# Designing an antibody against a MobA-like protein

The target is a MobA-like NTP transferase domain-containing protein from a Euryarchaeota archaeon.

Target sequence: MGSDKSLINSNVGRLADEMRKSGCSRVIVMCGTAQRSELFDEECIPDSADNLSDSLLSVISQLKGSVQLAPCDAYLADEELFSRIDGVPVDDNGKRQPLLAKFDSSMKFERAPRIRDLFQMISSCEGGVKARNVNTPEEFMEIQSYLQTEDR

Starting antibody Fv, numbered sequentially along each chain: VH: QVQLVQSGGGVVQPRRSLRLSCAASGFTFSSSTMHWVRQAPGKGLEWVAVIRKDGSLKYYADSVKGRFTVSRDNSKNTLYLQMNSLRAEDTSVYYCARLERLETSSGPRILVLGTWGQGTLVTVSS VL: QPVLTQPPSASGSPGQRVTISCSGSSSIIGAHSINWYQQLPGTAPKLLIYSNNNRPSGVPDRFSGSKSGTSASLAISGLQSEDEAVYYCAARGSSTSAGIVFGGGTKLTVL

All structures and binding outcomes here are computed predictions, not experimental measurements.

## The CDR3 loops

Problem: Step 1 makes heavy-chain P108E and light-chain S97N + A98L. The starting antibody has no reliable pose, so the old contacts are unknown. What do you expect?

Solution: Predicted binding is far stronger, and this becomes the current lead. Heavy-chain Glu108 rests against target Leu39. Light-chain Leu98 grazes target Phe40 and Asp41, while light-chain Asn97 finds no steady partner. No single edit can take the credit.

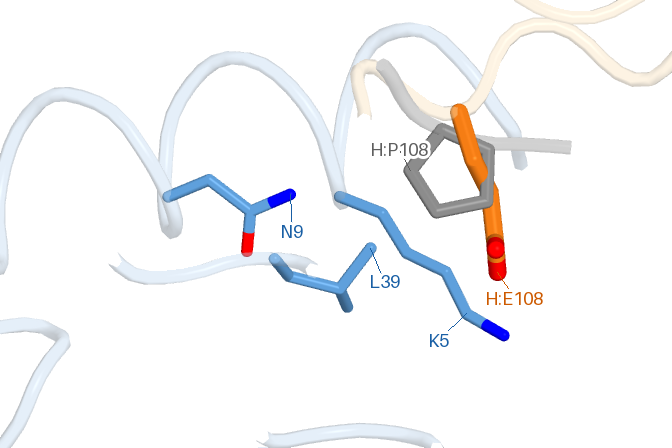
Heavy-chain P108E, with the old side chain gray, the new one orange, and target Lys5, Asn9 and Leu39 blue. Here and below, any dashes link polar atoms that lie close in one sampled model; the text goes by what most predictions agree on, which may be fewer bonds.

Problem: Step 2 makes heavy-chain L111N. The leucine lies against target Phe40 and Asp41 and shares a backbone hydrogen bond with target Glu38. How does asparagine compare?

Solution: The variant is far less likely to bind, by the model, and is dropped. It has no dependable pose, perhaps because a short polar side chain cannot replace leucine's packing.

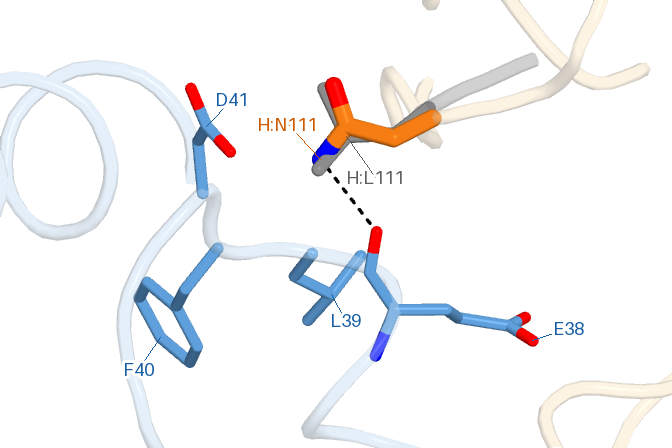
Heavy-chain L111N beside target Glu38 to Asp41.

Problem: Step 3 makes heavy-chain S106A, at a serine with no steady target contact. Does its hydroxyl matter?

Solution: Predicted binding is about the same, and the current lead stays. Alanine also lacks a steady partner, suggesting the hydroxyl contributes little. Light-chain Ser95 loses contact with target Ala34 at no apparent cost.

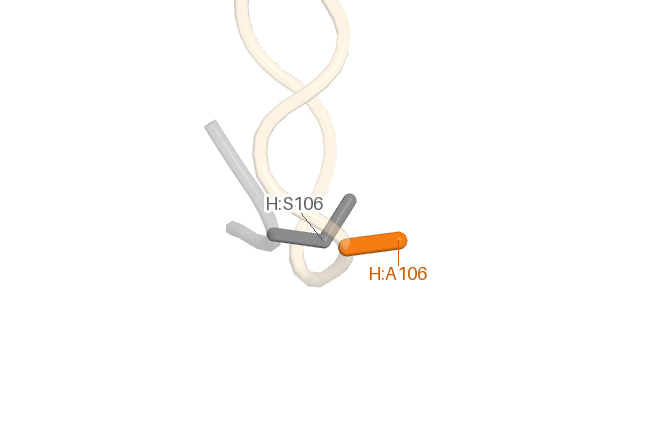
Heavy-chain S106A, with no target residue near enough to draw.

## Around the target's Ala34 to Pro46 stretch

Problem: Step 4 makes heavy-chain T33K + R101I. The threonine hydrogen-bonds to target Asp41, and the arginine to the backbone of target Leu39. What follows?

Solution: The pair greatly underperforms in silico and is discarded. No reliable pose emerges. Lysine may be too long for threonine's place, and isoleucine's side chain cannot hydrogen-bond; either could be responsible.

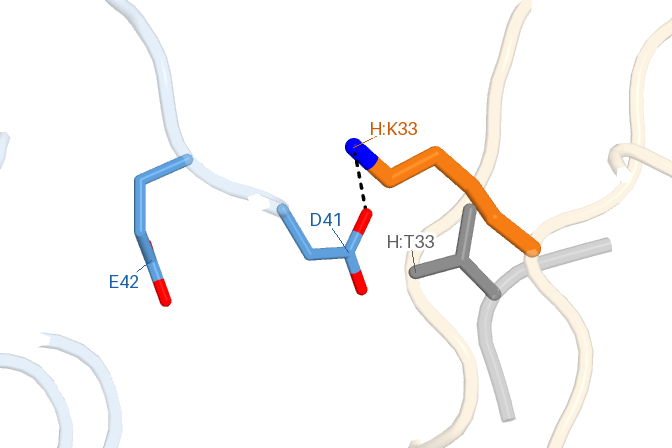
Heavy-chain T33K near target Asp41 and Glu42.

Problem: Step 5 makes light-chain A31G + R92G + S95M. The old residues hydrogen-bond to the target backbone at Gln35, Ser37 and Cys44, respectively, and the serine also contacts target Ala34 and Pro46. How does this fare?

Solution: It is a much poorer predicted binder and is set aside. Its placement is uncertain. The glycines may loosen the loops, with one also removing arginine's bond, and methionine may crowd the interface.

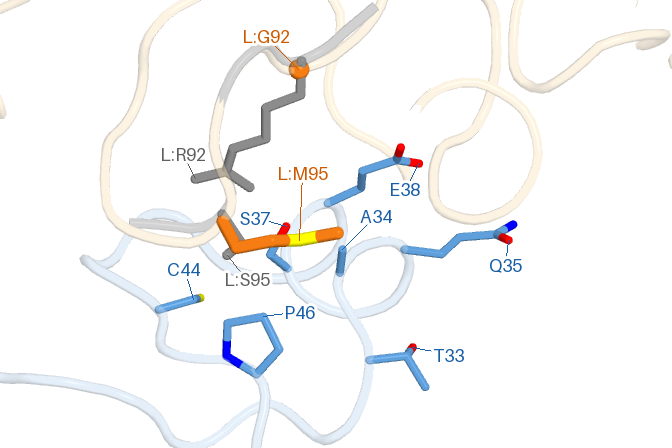
Light-chain S95M and R92G, laid onto the earlier pose, near target Ala34, Ser37, Cys44 and Pro46.

Problem: Step 6 makes heavy-chain I110W and light-chain L98H. The isoleucine only brushes target Glu38 and Leu39, as the leucine does target Phe40 and Asp41. What do rings change?

Solution: Predicted binding is weaker, so neither edit stays. Tryptophan lies against target Gln35, Glu38 and Leu39. Histidine meets target Asp41 and Glu42, hydrogen-bonding to the latter's backbone. These added contacts do not explain the decline.

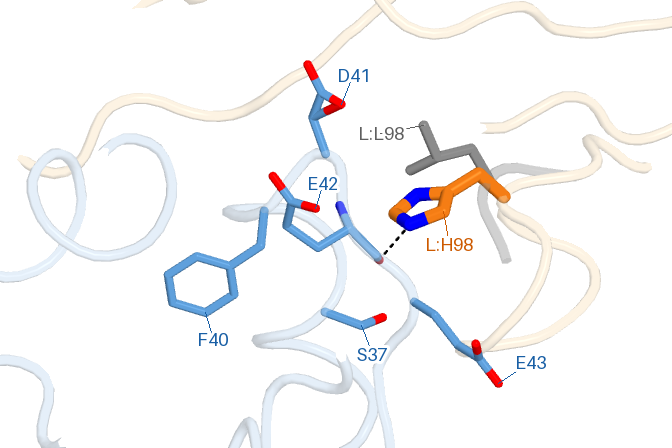
Light-chain L98H with target Ser37 and Phe40 to Glu43.

Problem: Step 7 makes light-chain H32Y, where histidine rests on target Ala34. Does the choice of ring matter?

Solution: The variant far outperforms the current lead in silico and replaces it. Tyrosine still contacts target Ala34, while light-chain Ser95 leaves that residue to pack against target Cys44 and gain a hydrogen bond to its backbone. The larger ring may help indirectly, by settling the neighbouring loop.

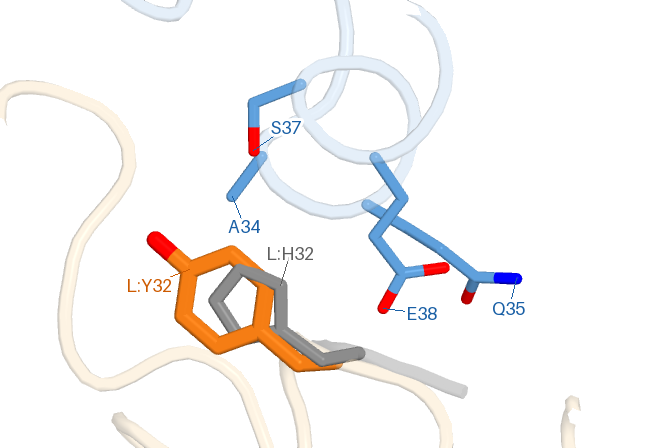
Light-chain H32Y near target Ala34, Gln35, Ser37 and Glu38.

Problem: Step 8 makes light-chain L98D. The leucine now sits against target Asp41. What does aspartate do?

Solution: Predicted binding is much weaker, and leucine stays. Aspartate puts a negative charge beside target Asp41, making repulsion the likely cause. Farther off, heavy-chain Arg52 loses its salt bridge to target Asp17.

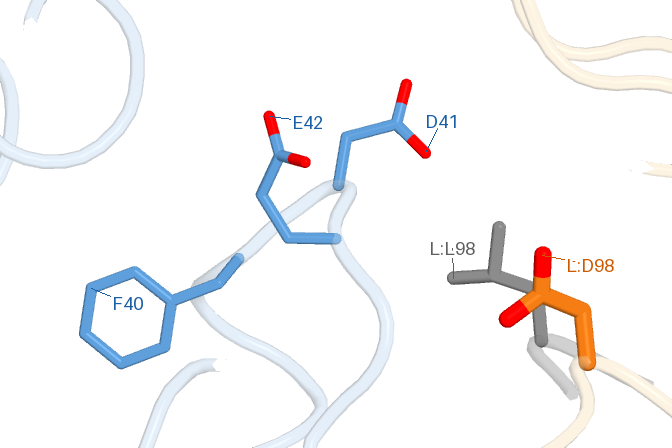
Light-chain L98D beside target Phe40, Asp41 and Glu42.

## The target's acidic side chains

Problem: Step 9 makes heavy-chain R52H + L57Y and light-chain S33E. The arginine forms salt bridges with target Asp17, Asp41 and Glu42, the leucine contacts target Glu42, and the serine hydrogen-bonds to target Glu38. What is the effect?

Solution: By the model, binding is far less likely, and the edits are dropped. No trustworthy pose remains. Histidine probably cannot replace arginine's bridges, and glutamate may repel target Glu38, though no edit is tested alone.

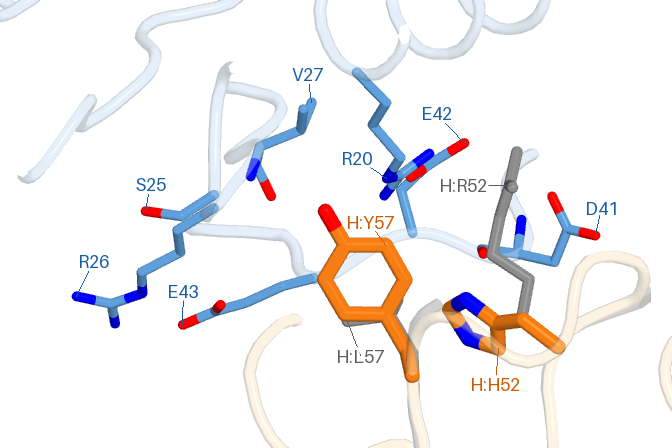
Heavy-chain R52H and L57Y, laid onto the earlier pose, near target Arg20 and Asp41 to Glu43.

Problem: Step 10 makes heavy-chain K53Y + L111R. The lysine forms a salt bridge with target Asp17; the leucine lies along target Leu39 to Asp41 and shares a backbone bond with target Glu38. How does moving a positive charge play out?

Solution: This is a better predicted binder and becomes the current lead. Tyrosine hydrogen-bonds to target Asp17 and touches target Asp41. Arginine keeps leucine's contacts, adding a hydrogen bond to the target's Leu39 backbone and a salt bridge to its Asp41. Heavy-chain Arg101 now bridges to that aspartate in place of heavy-chain Arg52, and heavy-chain Glu108 bonds to target Asn9. Arginine's long stem and charged tip plausibly suit this acidic site, but either edit could supply the gain.

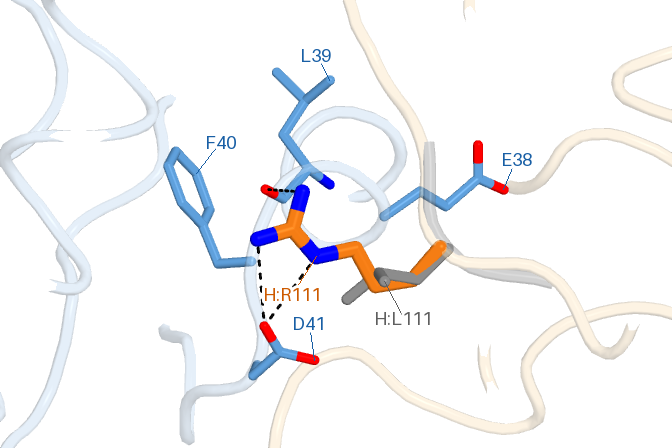
Heavy-chain L111R with target Glu38 to Asp41.

Problem: Step 11 makes heavy-chain R111H, replacing the arginine that bridges to target Asp41. How does histidine compare?

Solution: It underperforms in silico, so arginine stays. Histidine preserves the packing and hydrogen-bonds to target Asp41, but the salt bridges from this position and heavy-chain Arg101 disappear. A mostly neutral ring probably complements the acid less well.

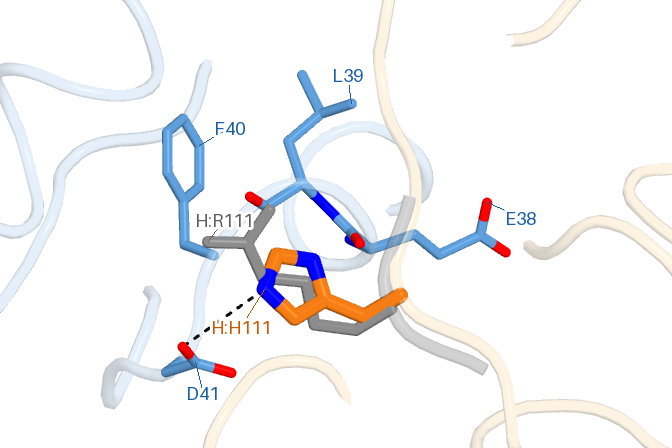
Heavy-chain R111H near target Glu38 to Asp41.

Problem: Step 12 makes heavy-chain R111M. Besides pairing charges, the arginine packs along target Leu39 to Asp41. What happens with a flexible, nonpolar replacement?

Solution: Predicted binding is weaker, and the edit is dropped. Methionine retains the packing and the backbone bond to target Glu38, but lacks arginine's polar side-chain contacts, which suggests those matter too.

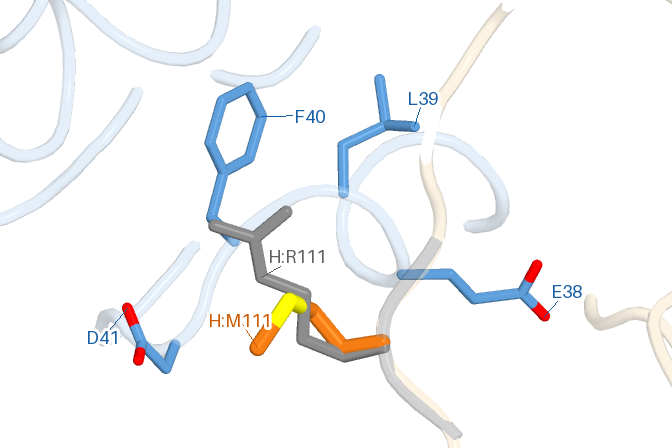
Heavy-chain R111M beside target Glu38 to Asp41.

Problem: Step 13 makes heavy-chain L99F + R111K. The leucine grazes target Asp41, the arginine's salt-bridge partner. What would you predict?

Solution: The variant is a far poorer predicted binder and is discarded. Both new residues contact target Asp41, and lysine keeps the salt bridge, but the pose shifts and heavy-chain Arg101 loses its own. Phenylalanine's bulk or lysine's different hydrogen bonding could be the cause.

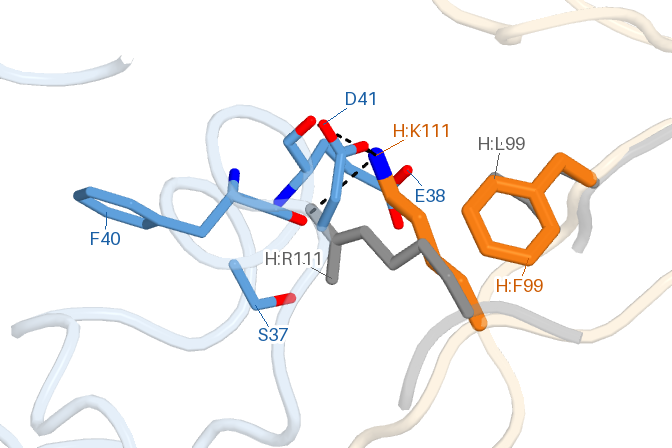
Heavy-chain R111K and L99F, with the old binder laid onto the new pose, near target Ser37, Glu38, Phe40 and Asp41.

## The light-chain loops and their neighbours

Problem: Step 14 makes light-chain S94L + T96S + L98F. The serine skims target Ser37, the threonine brushes target Glu43 and Cys44, and the leucine rests on target Asp41. How does the design respond?

Solution: Modelled binding is far weaker, leaving the current lead in place. Phenylalanine contacts target Asp41 and Glu42, while the other two replacements lack steady partners. Light-chain Ser95 loses its backbone-to-backbone bond with target Cys44, suggesting a disturbed loop.

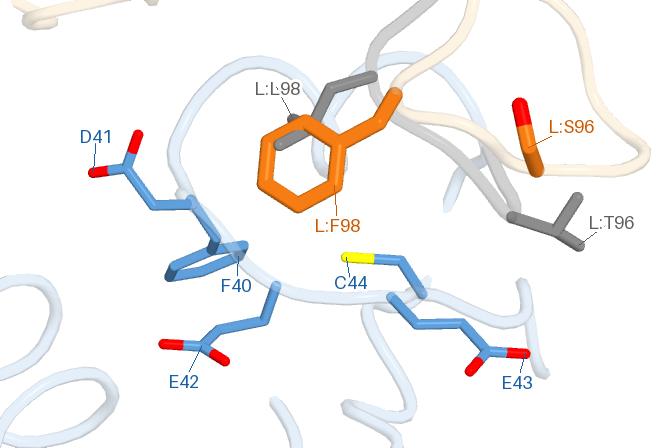
Light-chain L98F and T96S near target Phe40 to Cys44.

Problem: Step 15 makes heavy-chain R111L and light-chain Y32H + L98Q. The arginine bridges to target Asp41, the tyrosine contacts target Ala34 and Gln35, and the leucine touches target Asp41. What results?

Solution: The combination greatly underperforms in silico and is not kept. The pose shifts, the salt bridge goes, histidine misses target Gln35, and glutamine only skims target Asp41 and Glu42. These losses probably contribute, in unknown shares.

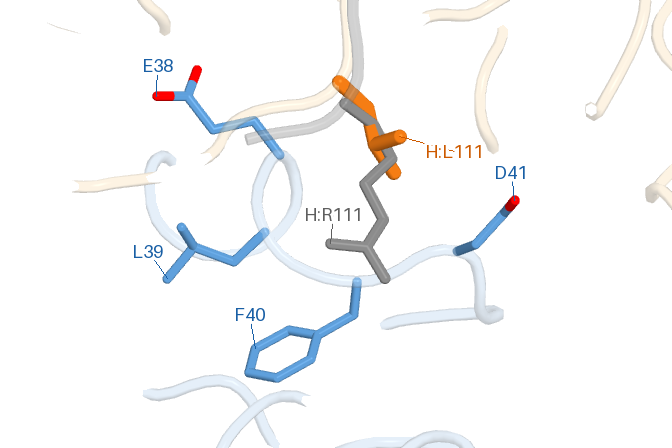
Heavy-chain R111L with target Glu38 to Asp41.

## The whole interface

The best design comes from step 10 and is a far better predicted binder than the start. It carries heavy-chain K53Y + P108E + L111R and light-chain H32Y + S97N + A98L.

Final sequence: VH: QVQLVQSGGGVVQPRRSLRLSCAASGFTFSSSTMHWVRQAPGKGLEWVAVIRYDGSLKYYADSVKGRFTVSRDNSKNTLYLQMNSLRAEDTSVYYCARLERLETSSGERIRVLGTWGQGTLVTVSS VL: QPVLTQPPSASGSPGQRVTISCSGSSSIIGAYSINWYQQLPGTAPKLLIYSNNNRPSGVPDRFSGSKSGTSASLAISGLQSEDEAVYYCAARGSSTNLGIVFGGGTKLTVL

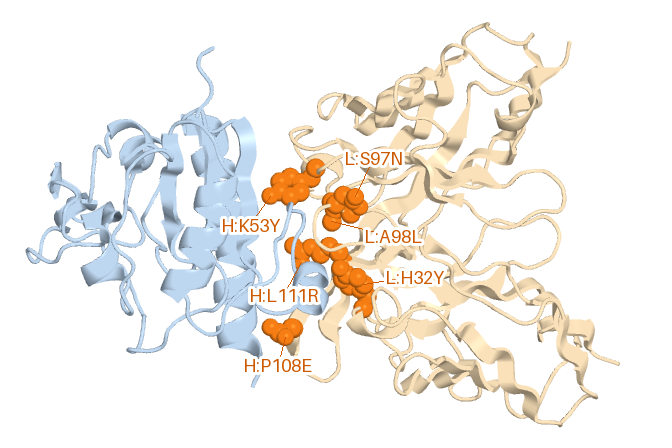
The final complex, with the target pale blue, the binder pale orange, and side chains that differ from the start as orange spheres.

The predictions favor positive charges and hydrogen-bond donors around target Asp17, Asp41 and Glu42, supplied by heavy-chain Thr33, Arg52, Tyr53, Arg101 and Arg111. Of these positions, only 111 is edited alone. There arginine, combining packing with charge, is favored over histidine and methionine.

On the light-chain side, they favor tyrosine at 32 against target Ala34 and nonpolar leucine at 98 beside target Asp41. Grouped edits also suggest preserving the hydrogen bonds from light-chain Ser33, Arg92 and Ser95 to target Glu38, Ser37 and Cys44.

The predictions argue against an acid at light-chain 98, a short polar residue at heavy-chain 111, and combinations that strip away established polar contacts. Extra contacts from bulkier side chains do not by themselves mean stronger predicted binding.